# Antibody variants against the END3 EH domain

The target is the EH domain of actin cytoskeleton-regulatory complex protein END3 from Eremothecium gossypii.

Target sequence: EIKKYWQIFSGLSPSDNKVTHDQVAPILHNSKLEAGVLGKIWFLSDIDGDGNLDFEEFVICMRLIFDMVNQNITAVPDELPDWLVPGSKVE

Starting antibody Fv, numbered sequentially along each chain: VH: EVQLVQSGAEVKKPGSSVKVSCKASGYTFTTRYMHWVRQAPGQGLEWIGEIYPGSGDTKYNQKFKDRATLTVDKSTSTAYMELSSLRSEDTAVYYCARRYGYRPNGALHVWGQGTLVTVSS VL: DIQMTQSPSSVSASVGDRVTITCKASQSISDNLAWYQQKPGKSPKLLIYKASILKSGVPSRFSDSGSGTDFTLTISSLQPEDFATYFCQQTYSLPVTFGGGTKVEIK

All structures and binding effects described here are computed predictions, not measurements.

1. What happens when heavy arginine 103 is changed to valine? The arginine hydrogen bonds to the backbone of target Phe43 and Asp46 and rests against Phe43 and Gly49. Predicted binding is unchanged, so the starting design remains the template, the best so far. Valine only grazes target Ile47, while heavy Tyr100 gains a hydrogen bond to the target's Leu80 backbone, which may offset the loss.

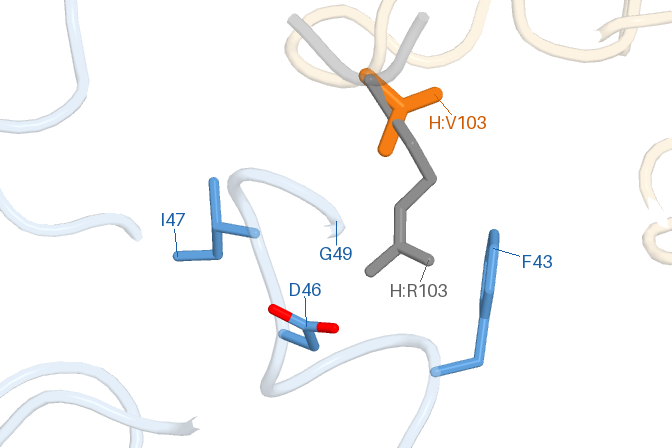
Heavy arginine 103 (gray) to valine (orange), with target Phe43, Asp46, Ile47 and Gly49 (blue). In every panel, a dashed line is a polar contact in that particular model; the text follows the consensus of the predictions, so the two can differ.

2. How about heavy arginine 103 to threonine? The same backbone bonds are at stake, and computed binding holds level. Threonine sits against target Asp48, and the bond from heavy Tyr100 to target Leu80 appears again. Arginine's long reach seems dispensable, though the template keeps it.

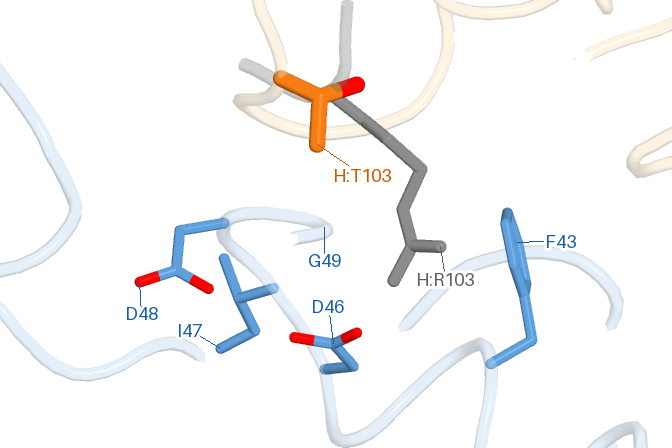
Heavy arginine 103 to threonine, with target Phe43 and Asp46 through Gly49.

3. What comes of pairing heavy glycine 54 to serine with heavy tyrosine 100 to isoleucine? The glycine has no lasting contact, while the tyrosine lies against target Phe43, Leu44 and Glu79. Predicted binding is improved, and this design becomes the template. Ser54 makes no lasting contact either, and Ile100 keeps only Glu79. However, heavy Gly101 and His109 now hydrogen bond to target Glu79, and heavy Tyr52 to the target's Val90 backbone. A smaller residue at 100 may let the loop settle around Glu79, but neither substitution is tested alone.

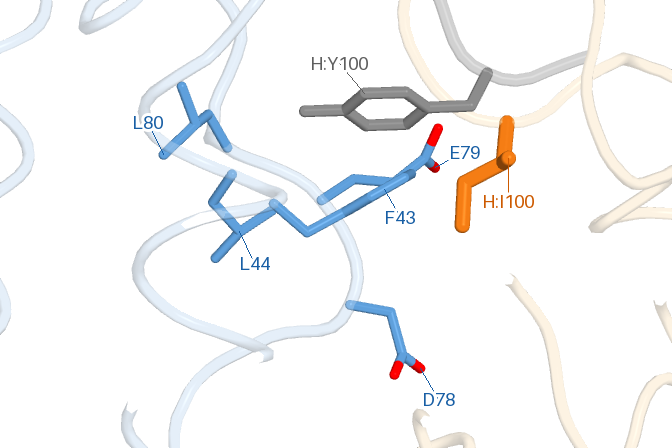
Heavy tyrosine 100 to isoleucine, with target Phe43, Leu44 and Glu79.

4. What does heavy arginine 103 to threonine do alongside heavy glycine 106 to glutamine? The arginine still bonds to the target backbone at Phe43 and Asp46, and the glycine has no regular partner. Predicted binding is unchanged, as is the template. Threonine leans on target Phe43, heavy Pro104 meets Asp48, and heavy Tyr52 shifts from Val90 to Glu91. Glutamine finds no partner, so it probably adds little.

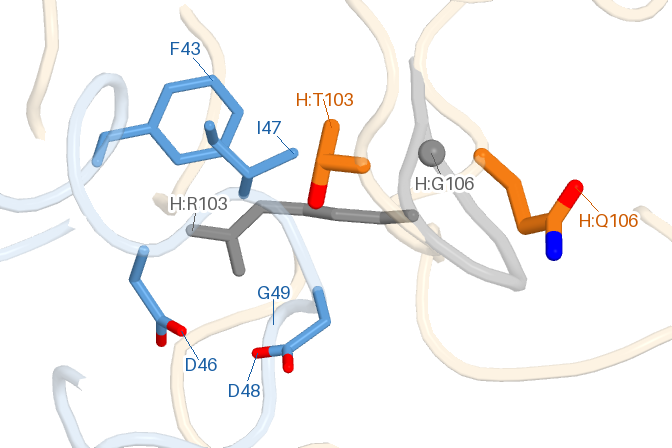
Heavy arginine 103 to threonine and glycine 106 to glutamine, with target Phe43 and Asp46 through Gly49.

5. How do light tyrosine 49 to tryptophan and light serine 56 to tyrosine fare? The framework tyrosine touches target Phe43, and the serine, in CDR-L2, hydrogen bonds to Lys40 and Asp78. Computed binding stays about the same, and neither is kept. Trp49 adds contact with target Asp78, while Tyr56 reaches Ala75 but retains only its backbone bond to Asp78. Heavy Arg32 also loses its salt bridge to target Asp82, so gains and losses may cancel.

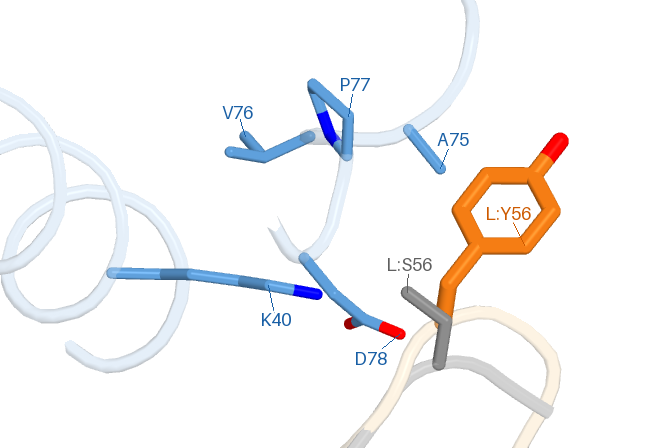
Light serine 56 to tyrosine, with target Lys40, Ala75 and Asp78.

6. What if heavy tyrosine 52 to lysine accompanies heavy arginine 103 to threonine? Both old residues bond to the target backbone, tyrosine at Val90 and arginine at Phe43 and Asp46. Predicted binding is unchanged, and the template stands. Lys52 bonds to the backbone of target Glu91 instead, and Thr103 touches Gly49. Trading one backbone partner for its neighbor may be an even exchange.

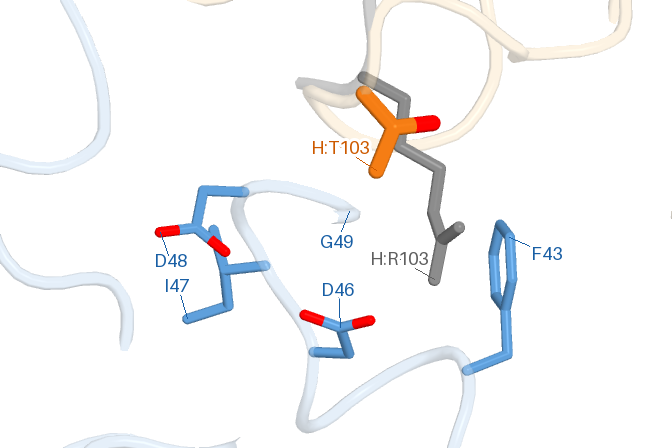
Heavy arginine 103 to threonine, with target Phe43, Asp46 and Gly49.

7. What follows from heavy threonine 28 to glutamate and light serine 56 to histidine? The threonine hydrogen bonds to target Asp82, and the serine to Lys40 and Asp78. Computed binding goes down, and both are dropped. Each new residue keeps its backbone bond to the aspartate, but the side-chain bonds vanish. Small hydroxyl groups seem to suit these spots, and glutamate may repel Asp82, though the two effects cannot be separated.

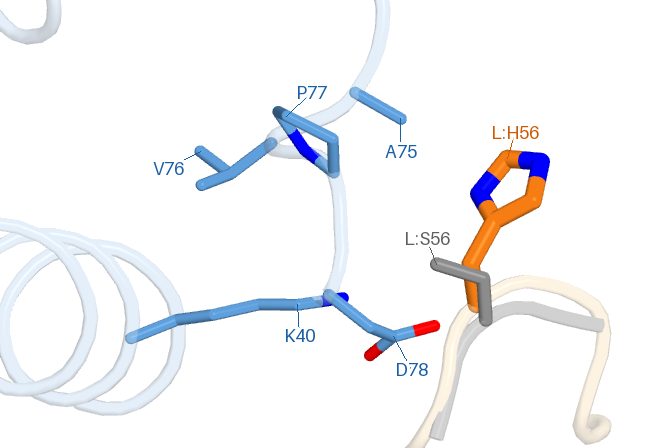
Light serine 56 to histidine, with target Lys40 and Asp78.

8. Does heavy arginine 99 to valine, with heavy glycine 106 to glutamine, make a difference? The arginine only brushes target Glu79, and the glycine has no stable contact. Predicted binding is unchanged, so the template stays. Valine brushes Glu79 too, and glutamine skims target Phe43. Such marginal contacts probably count for little.

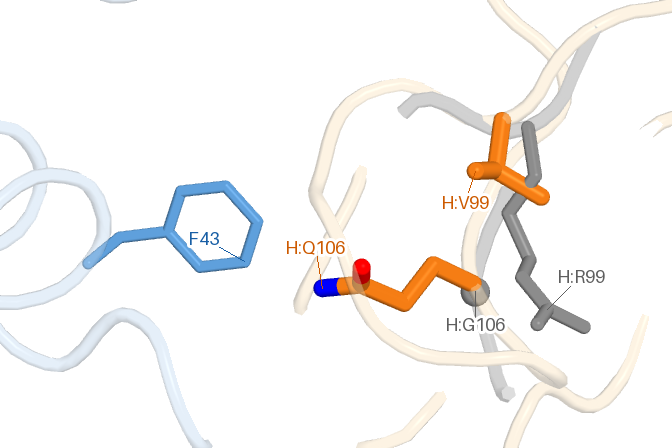
Heavy arginine 99 to valine and glycine 106 to glutamine, with target Phe43.

9. And heavy arginine 99 to valine with heavy arginine 103 to threonine? The first arginine grazes target Glu79, and the second bonds to the backbone of Phe43 and Asp46. Computed binding goes up, and both substitutions enter the template. Val99 still grazes Glu79, Thr103 rests on target Asp48, and heavy Gly101 loses its bond to Glu79. These contacts do not explain the gain. Both substitutions have appeared in neutral designs, so the combination may matter.

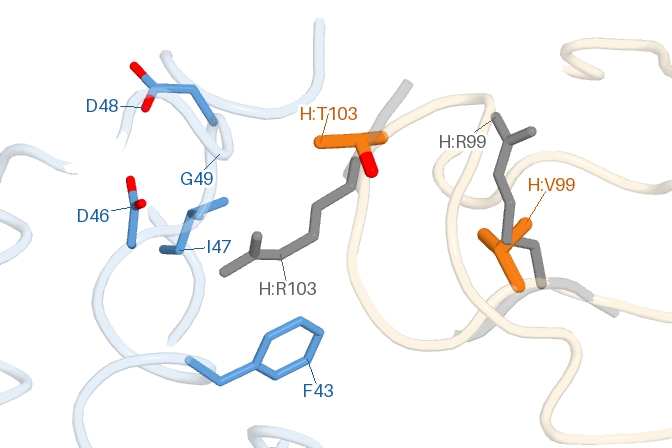
Heavy arginine 99 to valine and arginine 103 to threonine, with target Phe43, Asp46 and Asp48.

10. What is the effect of heavy threonine 31 to phenylalanine? This CDR-H1 threonine touches target Val90. Predicted binding is improved, making this the template. The ring spans target Asp82 and Val90, while heavy Arg32 settles against Glu79 and heavy Ser54 bonds to the Glu91 backbone. As the only substitution, phenylalanine earns the credit, probably by covering more target surface.

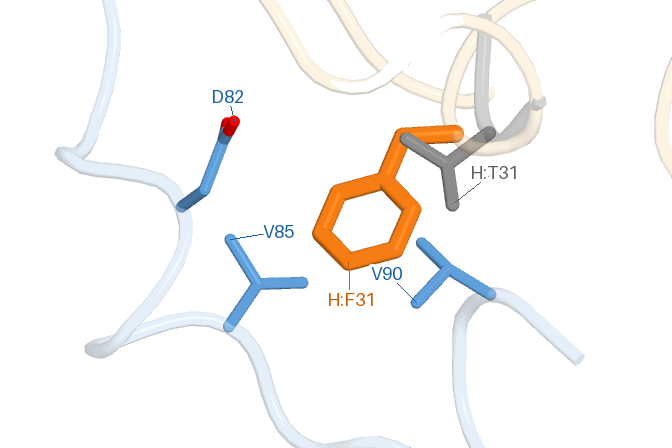
Heavy threonine 31 to phenylalanine, with target Asp82, Val85 and Val90.

11. What about heavy tyrosine 102 to tryptophan? This CDR-H3 tyrosine nestles against a hydrophobic patch of target Ile47, Val85 and Val90. Predicted binding is sharply reduced, and the template keeps tyrosine. Tryptophan touches the same residues, although the newly gained contacts of heavy Arg32 and Ser54 give way to others. The contacts alone do not explain so large a drop, but the bulkier ring may fit the patch poorly.

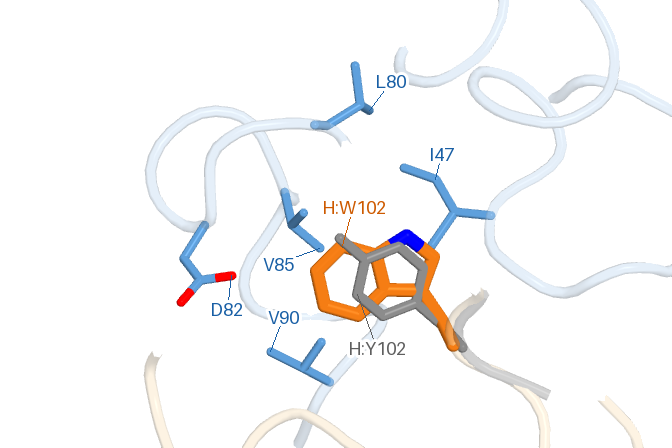
Heavy tyrosine 102 to tryptophan, with target Ile47, Val85 and Val90.

12. How does heavy histidine 109 to asparagine compare? The histidine lies against target Glu79 and hydrogen bonds to it. Computed binding is steady, and histidine stays. Asparagine preserves the bond, and heavy Ile100 takes up contact with Glu79, suggesting that the histidine ring is not essential.

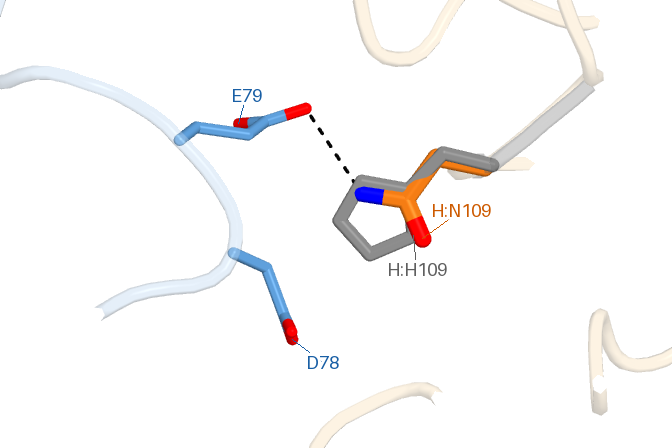
Heavy histidine 109 to asparagine, with target Asp78 and Glu79.

13. What do heavy threonine 103 to arginine and heavy histidine 109 to lysine do together? In this template the threonine only skims target Ile47, Asp48 and Gly49, while the histidine bonds to Glu79. Predicted binding is unchanged, and neither is adopted. Arginine bonds to the target's Asp48 backbone, and lysine forms salt bridges with Asp78 and Glu79. The cost of pulling charged groups out of water may cancel their attraction.

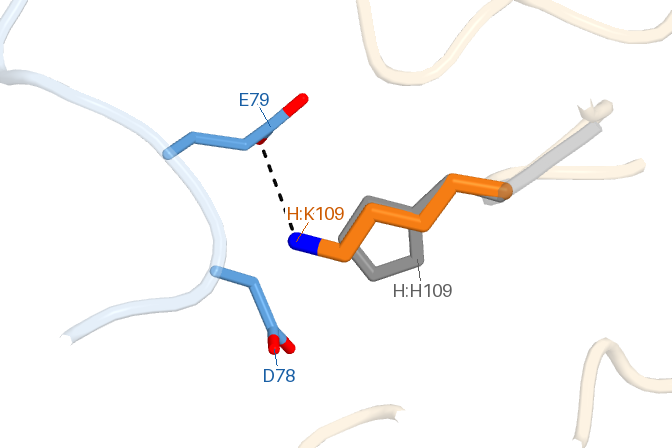
Heavy histidine 109 to lysine, with target Asp78 and Glu79.

14. Where do heavy phenylalanine 31 to threonine and heavy histidine 109 to serine lead? The phenylalanine covers target Asp82 and Val90, and the histidine engages Glu79. Computed binding goes down, leaving the template in place. Serine keeps the hydrogen bond to Glu79, but threonine reaches only Val90. Losing phenylalanine is the likelier cause, given its effect alone in design 10.

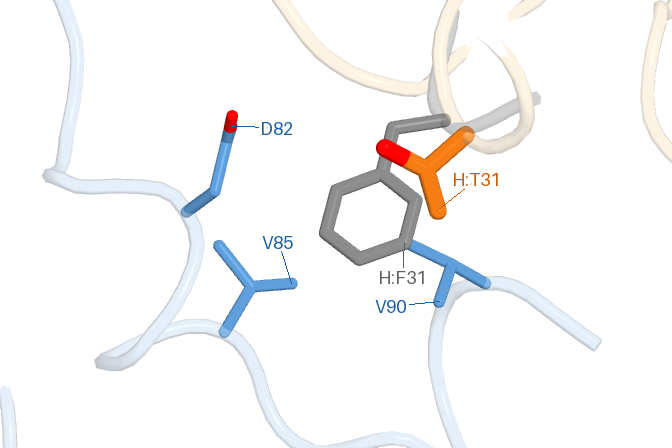
Heavy phenylalanine 31 to threonine, with target Asp82, Val85 and Val90.

15. What results from heavy isoleucine 100 to tyrosine and heavy tyrosine 102 to arginine? Ile100 now contacts target Phe43, and Tyr102 covers Ile47, Val85 and Val90. Predicted binding is greatly reduced, and the pair is discarded. The modelled complex is too uncertain to assign new contacts. A charge on the hydrophobic patch is a plausible cause, though the larger residue at 100 may contribute.

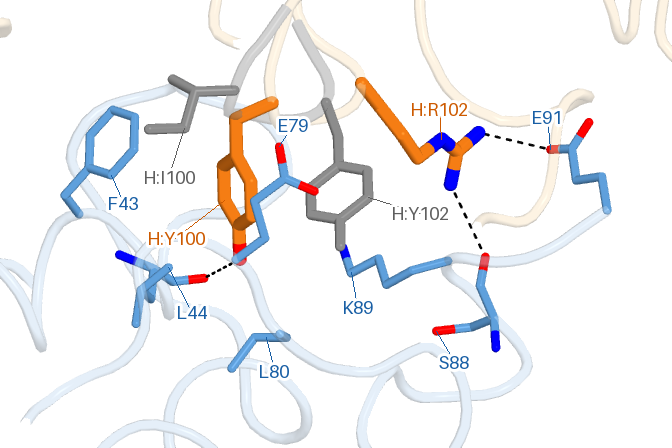
Heavy isoleucine 100 to tyrosine and tyrosine 102 to arginine, with target Phe43, Leu44, Glu79 and Glu91.

The best of the series is design 10, which differs from the start by heavy Phe31, Ser54, Val99, Ile100 and Thr103. Its predicted binding is greatly improved over the start, and its interface is modelled with moderate confidence.

Its sequence: VH: EVQLVQSGAEVKKPGSSVKVSCKASGYTFTFRYMHWVRQAPGQGLEWIGEIYPSSGDTKYNQKFKDRATLTVDKSTSTAYMELSSLRSEDTAVYYCARVIGYTPNGALHVWGQGTLVTVSS VL: DIQMTQSPSSVSASVGDRVTITCKASQSISDNLAWYQQKPGKSPKLLIYKASILKSGVPSRFSDSGSGTDFTLTISSLQPEDFATYFCQQTYSLPVTFGGGTKVEIK

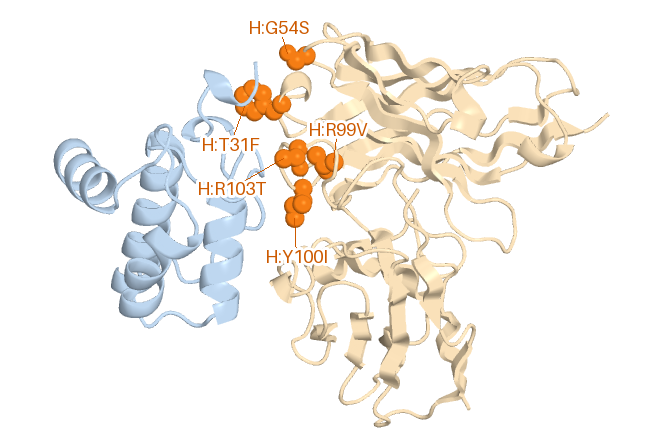
The whole final complex, with the target pale blue, the antibody pale orange and the side chains that differ from the start as orange spheres.

Against this target, the predictions favor well-sized aromatic rings: phenylalanine at heavy 31 over target Asp82 and Val90, and tyrosine at heavy 102 on Ile47, Val85 and Val90. Target Phe43 is surrounded by heavy Ile100 and light Tyr49, Lys50 and Ile53. Among the target's acidic residues, Asp82 and Asp78 appear well served by small hydroxyl side chains at heavy 28 and light 56. Target Glu79 takes salt bridges from heavy Arg32 and Arg98, plus a polar partner at heavy 109, where histidine and asparagine do equally well.

Heavy 103 is tolerant, with threonine favored alongside valine at heavy 99, and extra positive charge brings no automatic gain. The predictions argue against tryptophan at heavy 102 and probably arginine there too, against giving up the ring at heavy 31, and against combining glutamate at heavy 28 with histidine at light 56.